Notebook: editing a 70-residue minibinder against dTDP-4-dehydrorhamnose 3,5-epimerase

The target is a bacterial dTDP-4-dehydrorhamnose 3,5-epimerase, an enzyme of the pathway that makes the sugar dTDP-L-rhamnose. The chain modelled here may be one domain of it.

Target sequence: MIFRNTIFEGAKLIDVERHADARGMFGRVFCAEEFRAQGLPDTFVQQNISVSARRGTLRGMHYQVAPHAEAKLVRCTRGAIIDVILDLRPESSTFMQWAGFELTAENLTQLLVPQGFAHGFQTLADDTEVNYLVSYPYTPAAERGVRWDDPVAAISWPMVPTEMSDKDRNWPDLDV

The binder is a single chain of 70 residues.

Starting binder sequence: MRLDQIVRVEVRPLVPRSPALRGAWQVALHYAEGGFTPYPKGAIRSEAEARRVAAEFQPYADENLRRRRQ

This is the structural model for those sequences.
Amino acid sequence: MIFRNTIFEGAKLIDVERHADARGMFGRVFCAEEFRAQGLPDTFVQQNISVSARRGTLRGMHYQVAPHAEAKLVRCTRGAIIDVILDLRPESSTFMQWAGFELTAENLTQLLVPQGFAHGFQTLADDTEVNYLVSYPYTPAAERGVRWDDPVAAISWPMVPTEMSDKDRNWPDLDV
Amino acid sequence: MRLDQIVRVEVRPLVPRSPALRGAWQVALHYAEGGFTPYPKGAIRSEAEARRVAAEFQPYADENLRRRRQ
Repeated sequence: MIFRNTIFEGAKLIDVERHADARGMFGRVFCAEEFRAQGLPDTFVQQNISVSARRGTLRGMHYQVAPHAEAKLVRCTRGAIIDVILDLRPESSTFMQWAGFELTAENLTQLLVPQGFAHGFQTLADDTEVNYLVSYPYTPAAERGVRWDDPVAAISWPMVPTEMSDKDRNWPDLDV
Repeated sequence: MRLDQIVRVEVRPLVPRSPALRGAWQVALHYAEGGFTPYPKGAIRSEAEARRVAAEFQPYADENLRRRRQ
């Protein structure tokens, strides 16, 4: 795997090393030893899949509060997304900054989202599939969110959301 | 700020439904290592101001691309 830095301490882009032959390709998408060697989280306890029917579907922004915070390893397995992370770590030099990343079935690039980030994405194609690992179980009582149109975060999404849950429409304004 | 990593500067309207973001703009800074961030943090209230901000960063993108082609 090839690890690339981002502007955020502990957030990495991860590229698949592709080995092609007459059958197609093989590539490793997770290795605990390689992640440990990079100083990244190396233990994930749940794996989730989402399939979004409509282009422009928006999911997020989600995080869990300590002591139930999770890291995420995210990839797009069909279609394409813009994946967005917002740094909520109060002591971070990048506190309240966000970045967007293009994750696609074609590029197979993964994003490692550290603990203390809000995470969301918008789909760029119909029938987009996202696969992700999490380092801590889904814990409803600890779940928090940042609304997609929060005026302080001021996230640039590629399009008007075409589908979004009521929960994601209604996250409270950030109080910073 | 990772000024030596900027390879593209993009001016774009925000796509919000919130009244606070209506008619707002952003400058997106795209990095050689991947991803993009807004500058400044938050929304810009006019296209003209967004283009002024972008013009301040365009020389960095031009220089960084030039160095990477050598």

The site on the target has three neighbouring parts. One is strand surface: R4 and N5 with the adjoining T6 and I7, and I82 with the run Q97 to F101, where W98 offers a broad aromatic face. The second is the loop W148 to P151, which carries acidic D149 and D150. The third is the loop A154 to P161, mostly greasy but with S156 in it; helical R169 adds a positive charge. In the starting model, binder strand residues F36, T37 and P38 cover the first part, while loop residues L14, V15, R17, S18 and L21 cover the other two. Every structure and every outcome below is a computed estimate, not a measurement.

Each candidate is compared with the parent, meaning the best design so far.

1. Candidate 1 carries the edit E33K, in a binder loop beside the target's R4. It is predicted to be deleterious, and the starting design stays the parent. E33 makes a hydrogen bond to R4 through its backbone, and K33 keeps it. The side chain is what changes: lysine puts a positive charge near the positive R4, and that likely repulsion may be the cost. Binder R2 also loses its contact with the target's I7.

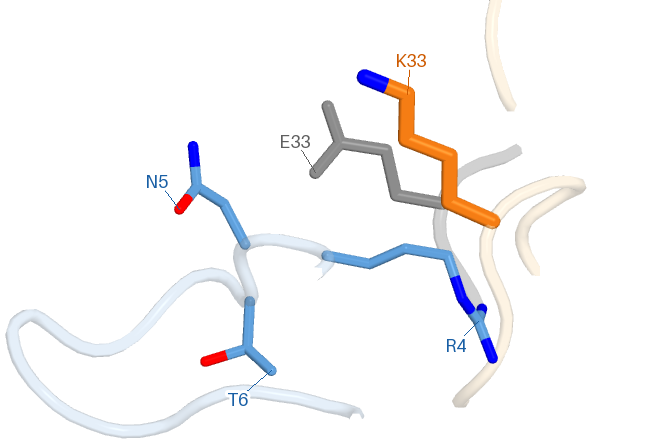
Close-up of E33K, with the old side chain in gray, the new one in orange and the target's R4, N5 and T6 in blue. These views use one predicted model apiece and draw its polar contacts as dashes; some don't hold up in repeat predictions, and the text doesn't count them.

2. Candidate 2 joins S18A/F36M, one edit in a loop and one in a strand. The pair is predicted to be strongly deleterious, so the parent is unchanged. In the parent, S18 forms a backbone hydrogen bond to D149, while F36 lies against I82, W98 and G100 and pairs with G100 backbone to backbone. The candidate's placement on the target is too uncertain to read new contacts. Methionine is greasy but has no aromatic ring to set against W98, which may matter, though the two edits are not separated.

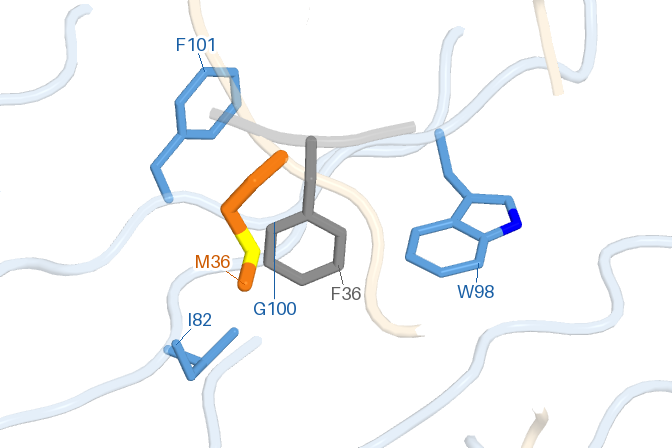
Close-up of F36M, with the target's I82, W98, G100 and F101.

3. Candidate 3 combines L21D/E33D/F36L. The prediction is again strongly deleterious, and the parent stands. L21 sits in a loop against the target's P151 and A154, E33 holds its backbone bond to R4, and F36 covers I82, W98 and G100. No reliable arrangement replaces these contacts. A charged aspartate is a poor match for the greasy spot that L21 fills, which is one plausible reason, but the blame cannot be divided among three edits.

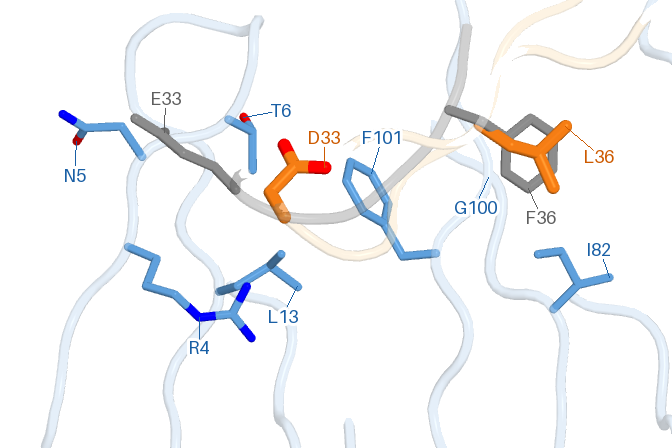
Close-up of F36L and E33D, with the target's R4, N5, T6, L13, I82, G100 and F101.

4. Candidate 4 tests R2Q alone, near the start of the binder chain. This edit is predicted to be neutral, and the parent is kept. R2 rests against I7, whereas Q2 holds no steady contact with the target. Losing that touch seems to cost little, perhaps because a long, charged arginine gains little from a greasy isoleucine. It also makes the lost R2 contact an unlikely explanation for candidate 1.

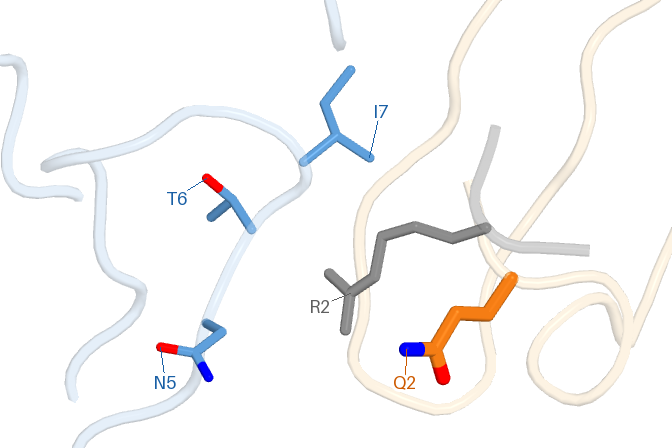
Close-up of R2Q, with the target's N5, T6 and I7.

5. Candidate 5 makes the neighbouring loop edits P16A/R17V. Together they are predicted to be beneficial, and the candidate becomes the parent. The contacts do not explain why: R17 lies against W148, while V17 makes only light contact with W148 and D149. A16 likewise touches both residues lightly, where P16 grazed W148 alone. Which edit helps is unresolved.

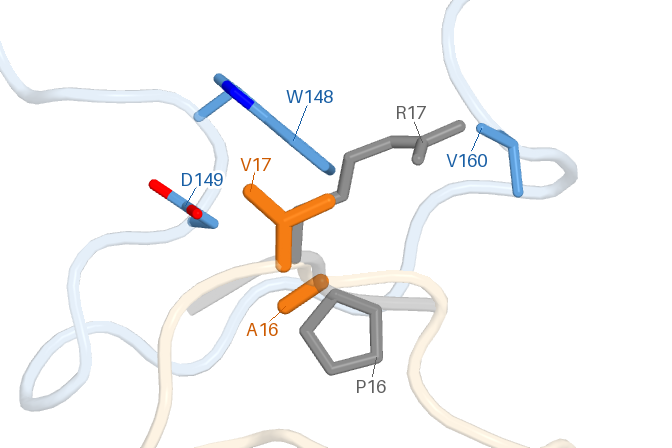
Close-up of R17V and P16A, with the target's W148, D149 and V160.

6. Candidate 6 changes the same loop position again, with V17E alone. The edit is predicted to be beneficial, and E17 is carried forward. Where V17 only skimmed W148 and D149, E17 rests on W148, makes a backbone hydrogen bond to D149 and forms a salt bridge with R169. Its negative charge also sits close to D149, an unfavourable pairing. The attraction to R169 probably outweighs that. Binder K41 also gains a contact with Q97.

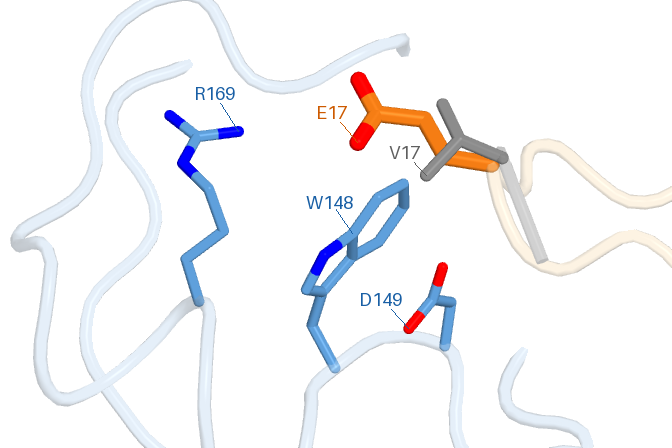
Close-up of V17E, with the target's W148, D149 and R169.

7. Candidate 7 applies A16P/E33D/F36L to the new parent. It is predicted to be strongly deleterious and is not carried forward. A16 makes only light contact with W148 and D149, E33 holds R4 through its backbone, and F36 covers I82, W98 and G100; the edited model gives no dependable replacement for any of this. Proline already occupied position 16 in the starting design, so suspicion leans towards E33D and F36L, the pair shared with candidate 3. Leucine's lack of an aromatic ring may be part of the cost, but neither edit is isolated.

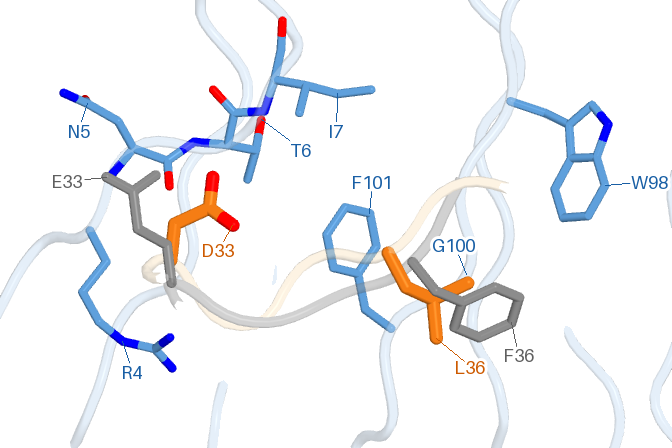
Close-up of F36L and E33D, with the target's R4, N5, T6, I7, W98, G100 and F101.

8. Candidate 8 brings together L21M/Q26V/K41V. The set is predicted to be neutral, so the parent remains. M21 keeps the contacts of L21 with P151 and A154, and V41 keeps K41's contact with Q97. Q26, on a strand, gives up side-chain hydrogen bonds to S156 and to the backbone of A154, and V26 simply rests against S156. Methionine resembles leucine in size and greasiness, which fits the small change. L14 gains a contact with A154, and S18 loses one with D149.

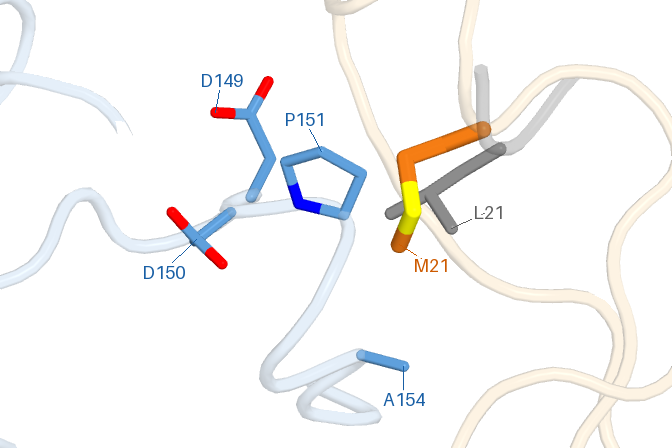
Close-up of L21M, with the target's D149, D150, P151 and A154.

9. Candidate 9 carries R12K/L21V/P38K. As a group these edits are predicted to be strongly deleterious, and the parent is retained. K12 keeps a hydrogen bond to S156 but loses the packing that R12 had there. V21 still meets P151 but no longer reaches A154, as expected of a shorter side chain. K38 stays against W98 and adds A154, while K41 loses Q97. These contact losses look modest beside so large a predicted drop, so the contacts explain it only in part.

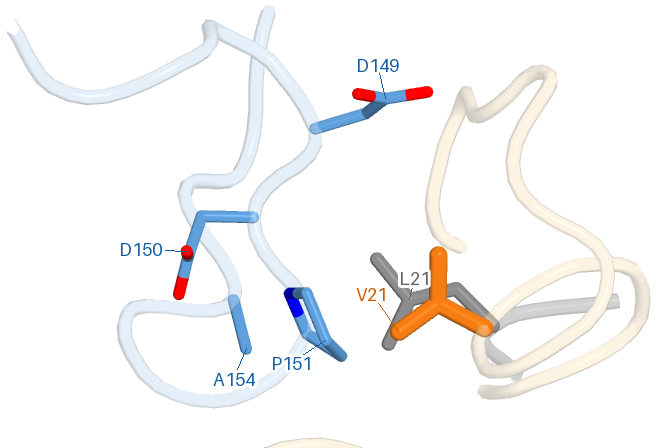
Close-up of L21V, with the target's D149, D150, P151 and A154.

10. Candidate 10 tries V15H/L21M/F36Y. The combination is predicted to be deleterious, and the parent does not change. Yet H15 still meets M159 and V160, M21 still meets P151 and A154, and Y36 keeps every contact of F36 while adding a side-chain hydrogen bond to the backbone of S156. The only recorded losses are A20 against P151 and T37 against I7. One possible cost is placing a more polar histidine against greasy M159 and V160. L21M also appears in the neutral candidate 8, which makes it a less likely culprit.

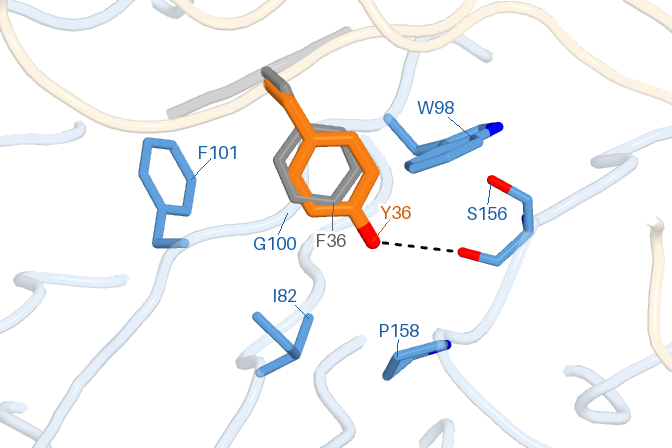
Close-up of F36Y, with the target's I82, W98, G100, F101, S156 and P158.

11. Candidate 11 joins R22I/T37Q/F57M. This set is predicted to be beneficial and becomes the parent. Q37, on the strand beside F36, keeps the contacts of T37 with I7 and A99 and adds a hydrogen bond to Q97. That polar match is a reasonable source of the gain. Positions 22 and 57 have no steady target contact before or after, so any effect they have would be indirect, and it cannot be excluded. A20 loses its contact with P151.

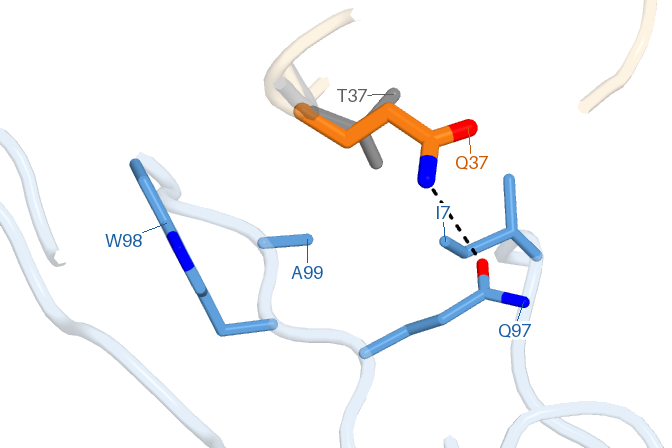
Close-up of T37Q, with the target's I7, Q97, W98 and A99.

12. Candidate 12 returns to position 33 with E33T alone. The edit is predicted to be neutral, and the parent keeps its glutamate. T33 retains the backbone hydrogen bond to R4, just as K33 did in candidate 1. Threonine is uncharged, so it brings no repulsion towards R4, which may be why it is tolerated where lysine is not.

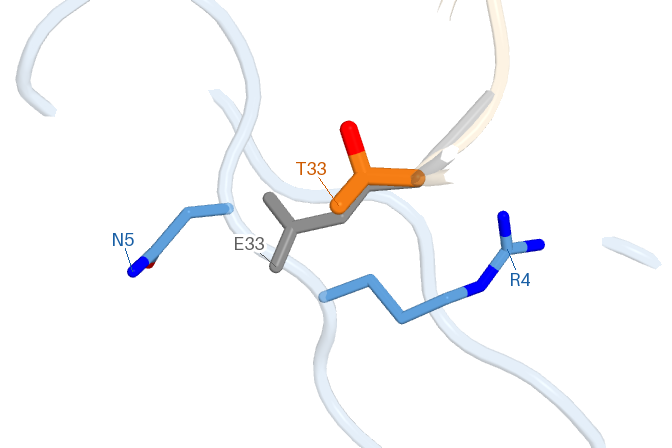
Close-up of E33T, with the target's R4 and N5.

13. Candidate 13 introduces A28L/Y39H/R45K. Together the edits are predicted to be beneficial, and all three pass into the parent. A28, on a strand, makes no steady target contact, while L28 rests against W98 and S156. Filling that space with a larger greasy side chain probably helps. H39 and K45 make no steady contact, nor did the residues they replace, though their share is untested. There is a price: R12 loses its packing on S156 and is left with a side-chain hydrogen bond to that residue's backbone, and Q26 loses its bond to S156 but keeps the one to the backbone of A154.

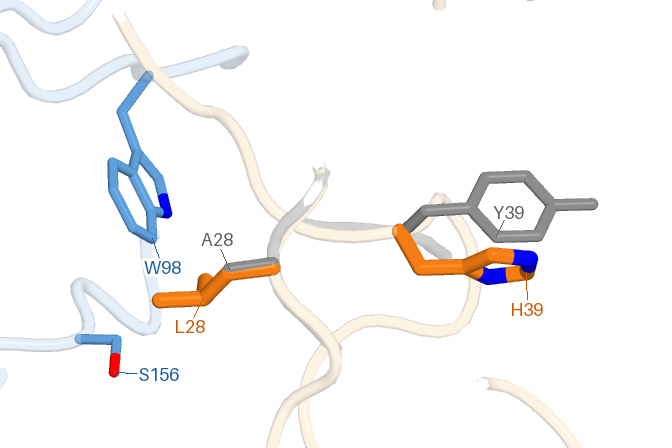
Close-up of A28L and Y39H, with the target's W98 and S156.

14. Candidate 14 combines R12S/L14M/E33Y. The net effect is predicted to be neutral, and the parent stays. S12 is too short to keep the bond to the backbone of S156. M14 moves from S156 to A154. Y33 keeps the backbone bond to R4 and adds contacts with T6 and I7, while R2 loses I7 and Q26 regains a bond to S156. Gains and losses may roughly cancel.

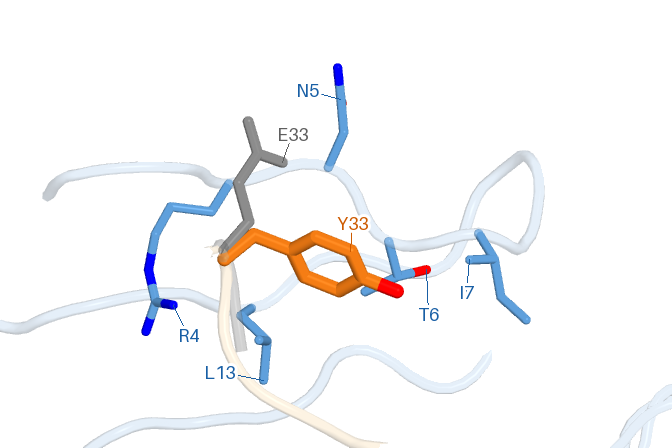
Close-up of E33Y, with the target's R4, N5, T6, I7 and L13.

15. Candidate 15 pairs Q26N/A43K. It too is predicted to be neutral, despite richer contacts, and is not carried forward. N26 keeps the side-chain bond to the backbone of A154 and adds one to S156. K43, in a loop where A43 made only slight contact with A154, now packs there and bonds to the backbone of P151. L14 shifts from S156 to A154, and L21 gains D149. New polar bonds can be offset by the cost of stripping water from polar groups, which may be the case here.

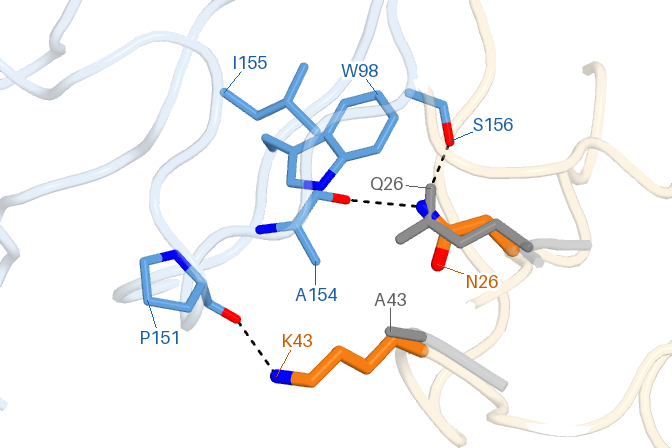
Close-up of Q26N and A43K, with the target's W98, P151, A154, I155 and S156.

16. Candidate 16 carries E17F/Q26M/F36T. The trio is predicted to be deleterious, and the parent is kept. F17 holds W148 and the backbone bond to D149 and adds V160, but loses the salt bridge with R169. M26 trades its hydrogen bond for packing against A154 and S156. T36 keeps only the backbone pairing with G100; its small side chain no longer covers I82 and W98, a likely part of the cost. L14 and Q37 also lose contacts, with S156 and A99 respectively.

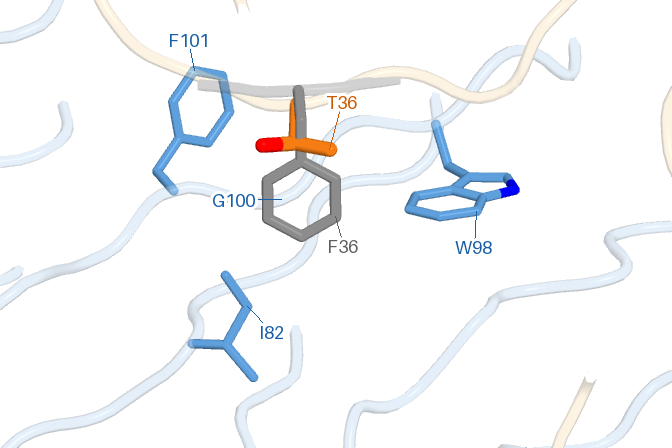
Close-up of F36T, with the target's I82, W98, G100 and F101.

The best design overall is therefore the parent set by candidate 13. It differs from the start by P16A/R17E/R22I/A28L/T37Q/Y39H/R45K/F57M, and the full set is predicted to be strongly beneficial.

Final binder sequence: MRLDQIVRVEVRPLVAESPALIGAWQVLLHYAEGGFQPHPKGAIKSEAEARRVAAEMQPYADENLRRRRQ

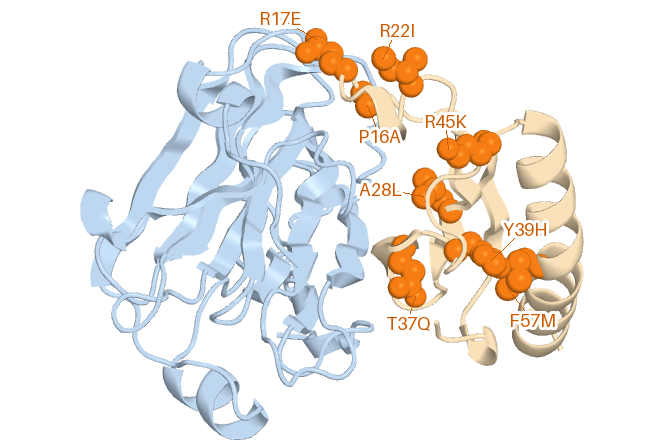
The whole final complex, with the target in pale blue, the binder in pale orange and the side chains that differ from the start as orange spheres.

What this target wants, as far as the predictions go, is a greasy, well-filled centre with charges placed carefully at the edges. At position 36, facing I82, W98 and G100, they favor phenylalanine: methionine, leucine, tyrosine and threonine all appear only in deleterious candidates, though always beside other edits. Position 28 favors a leucine that reaches W98 and S156, and position 37 a glutamine that can bond to Q97; both gains came in groups, with partners that make no steady target contact.

Position 17 gives the clearest lesson on charge. Glutamate, close to R169, is favored over valine when tested alone, despite the nearby D149. Phenylalanine there belongs to a deleterious group, even with more greasy contact. Position 21 suits a leucine against P151 and A154. Methionine keeps those contacts, with one neutral and one deleterious group, while aspartate and valine occur only in strongly deleterious ones.

At position 33 the backbone bond to R4 survives several side chains. Threonine is neutral alone and tyrosine neutral in a group, but lysine is best avoided, and aspartate is suspect. Position 2 tolerates the loss of its contact, and position 26 accepts valine or asparagine within neutral groups. The broader caution is that contact lists alone are a poor guide: candidate 10 keeps nearly all its contacts and is still predicted to be worse, while candidate 15 gains several and is predicted to be no better.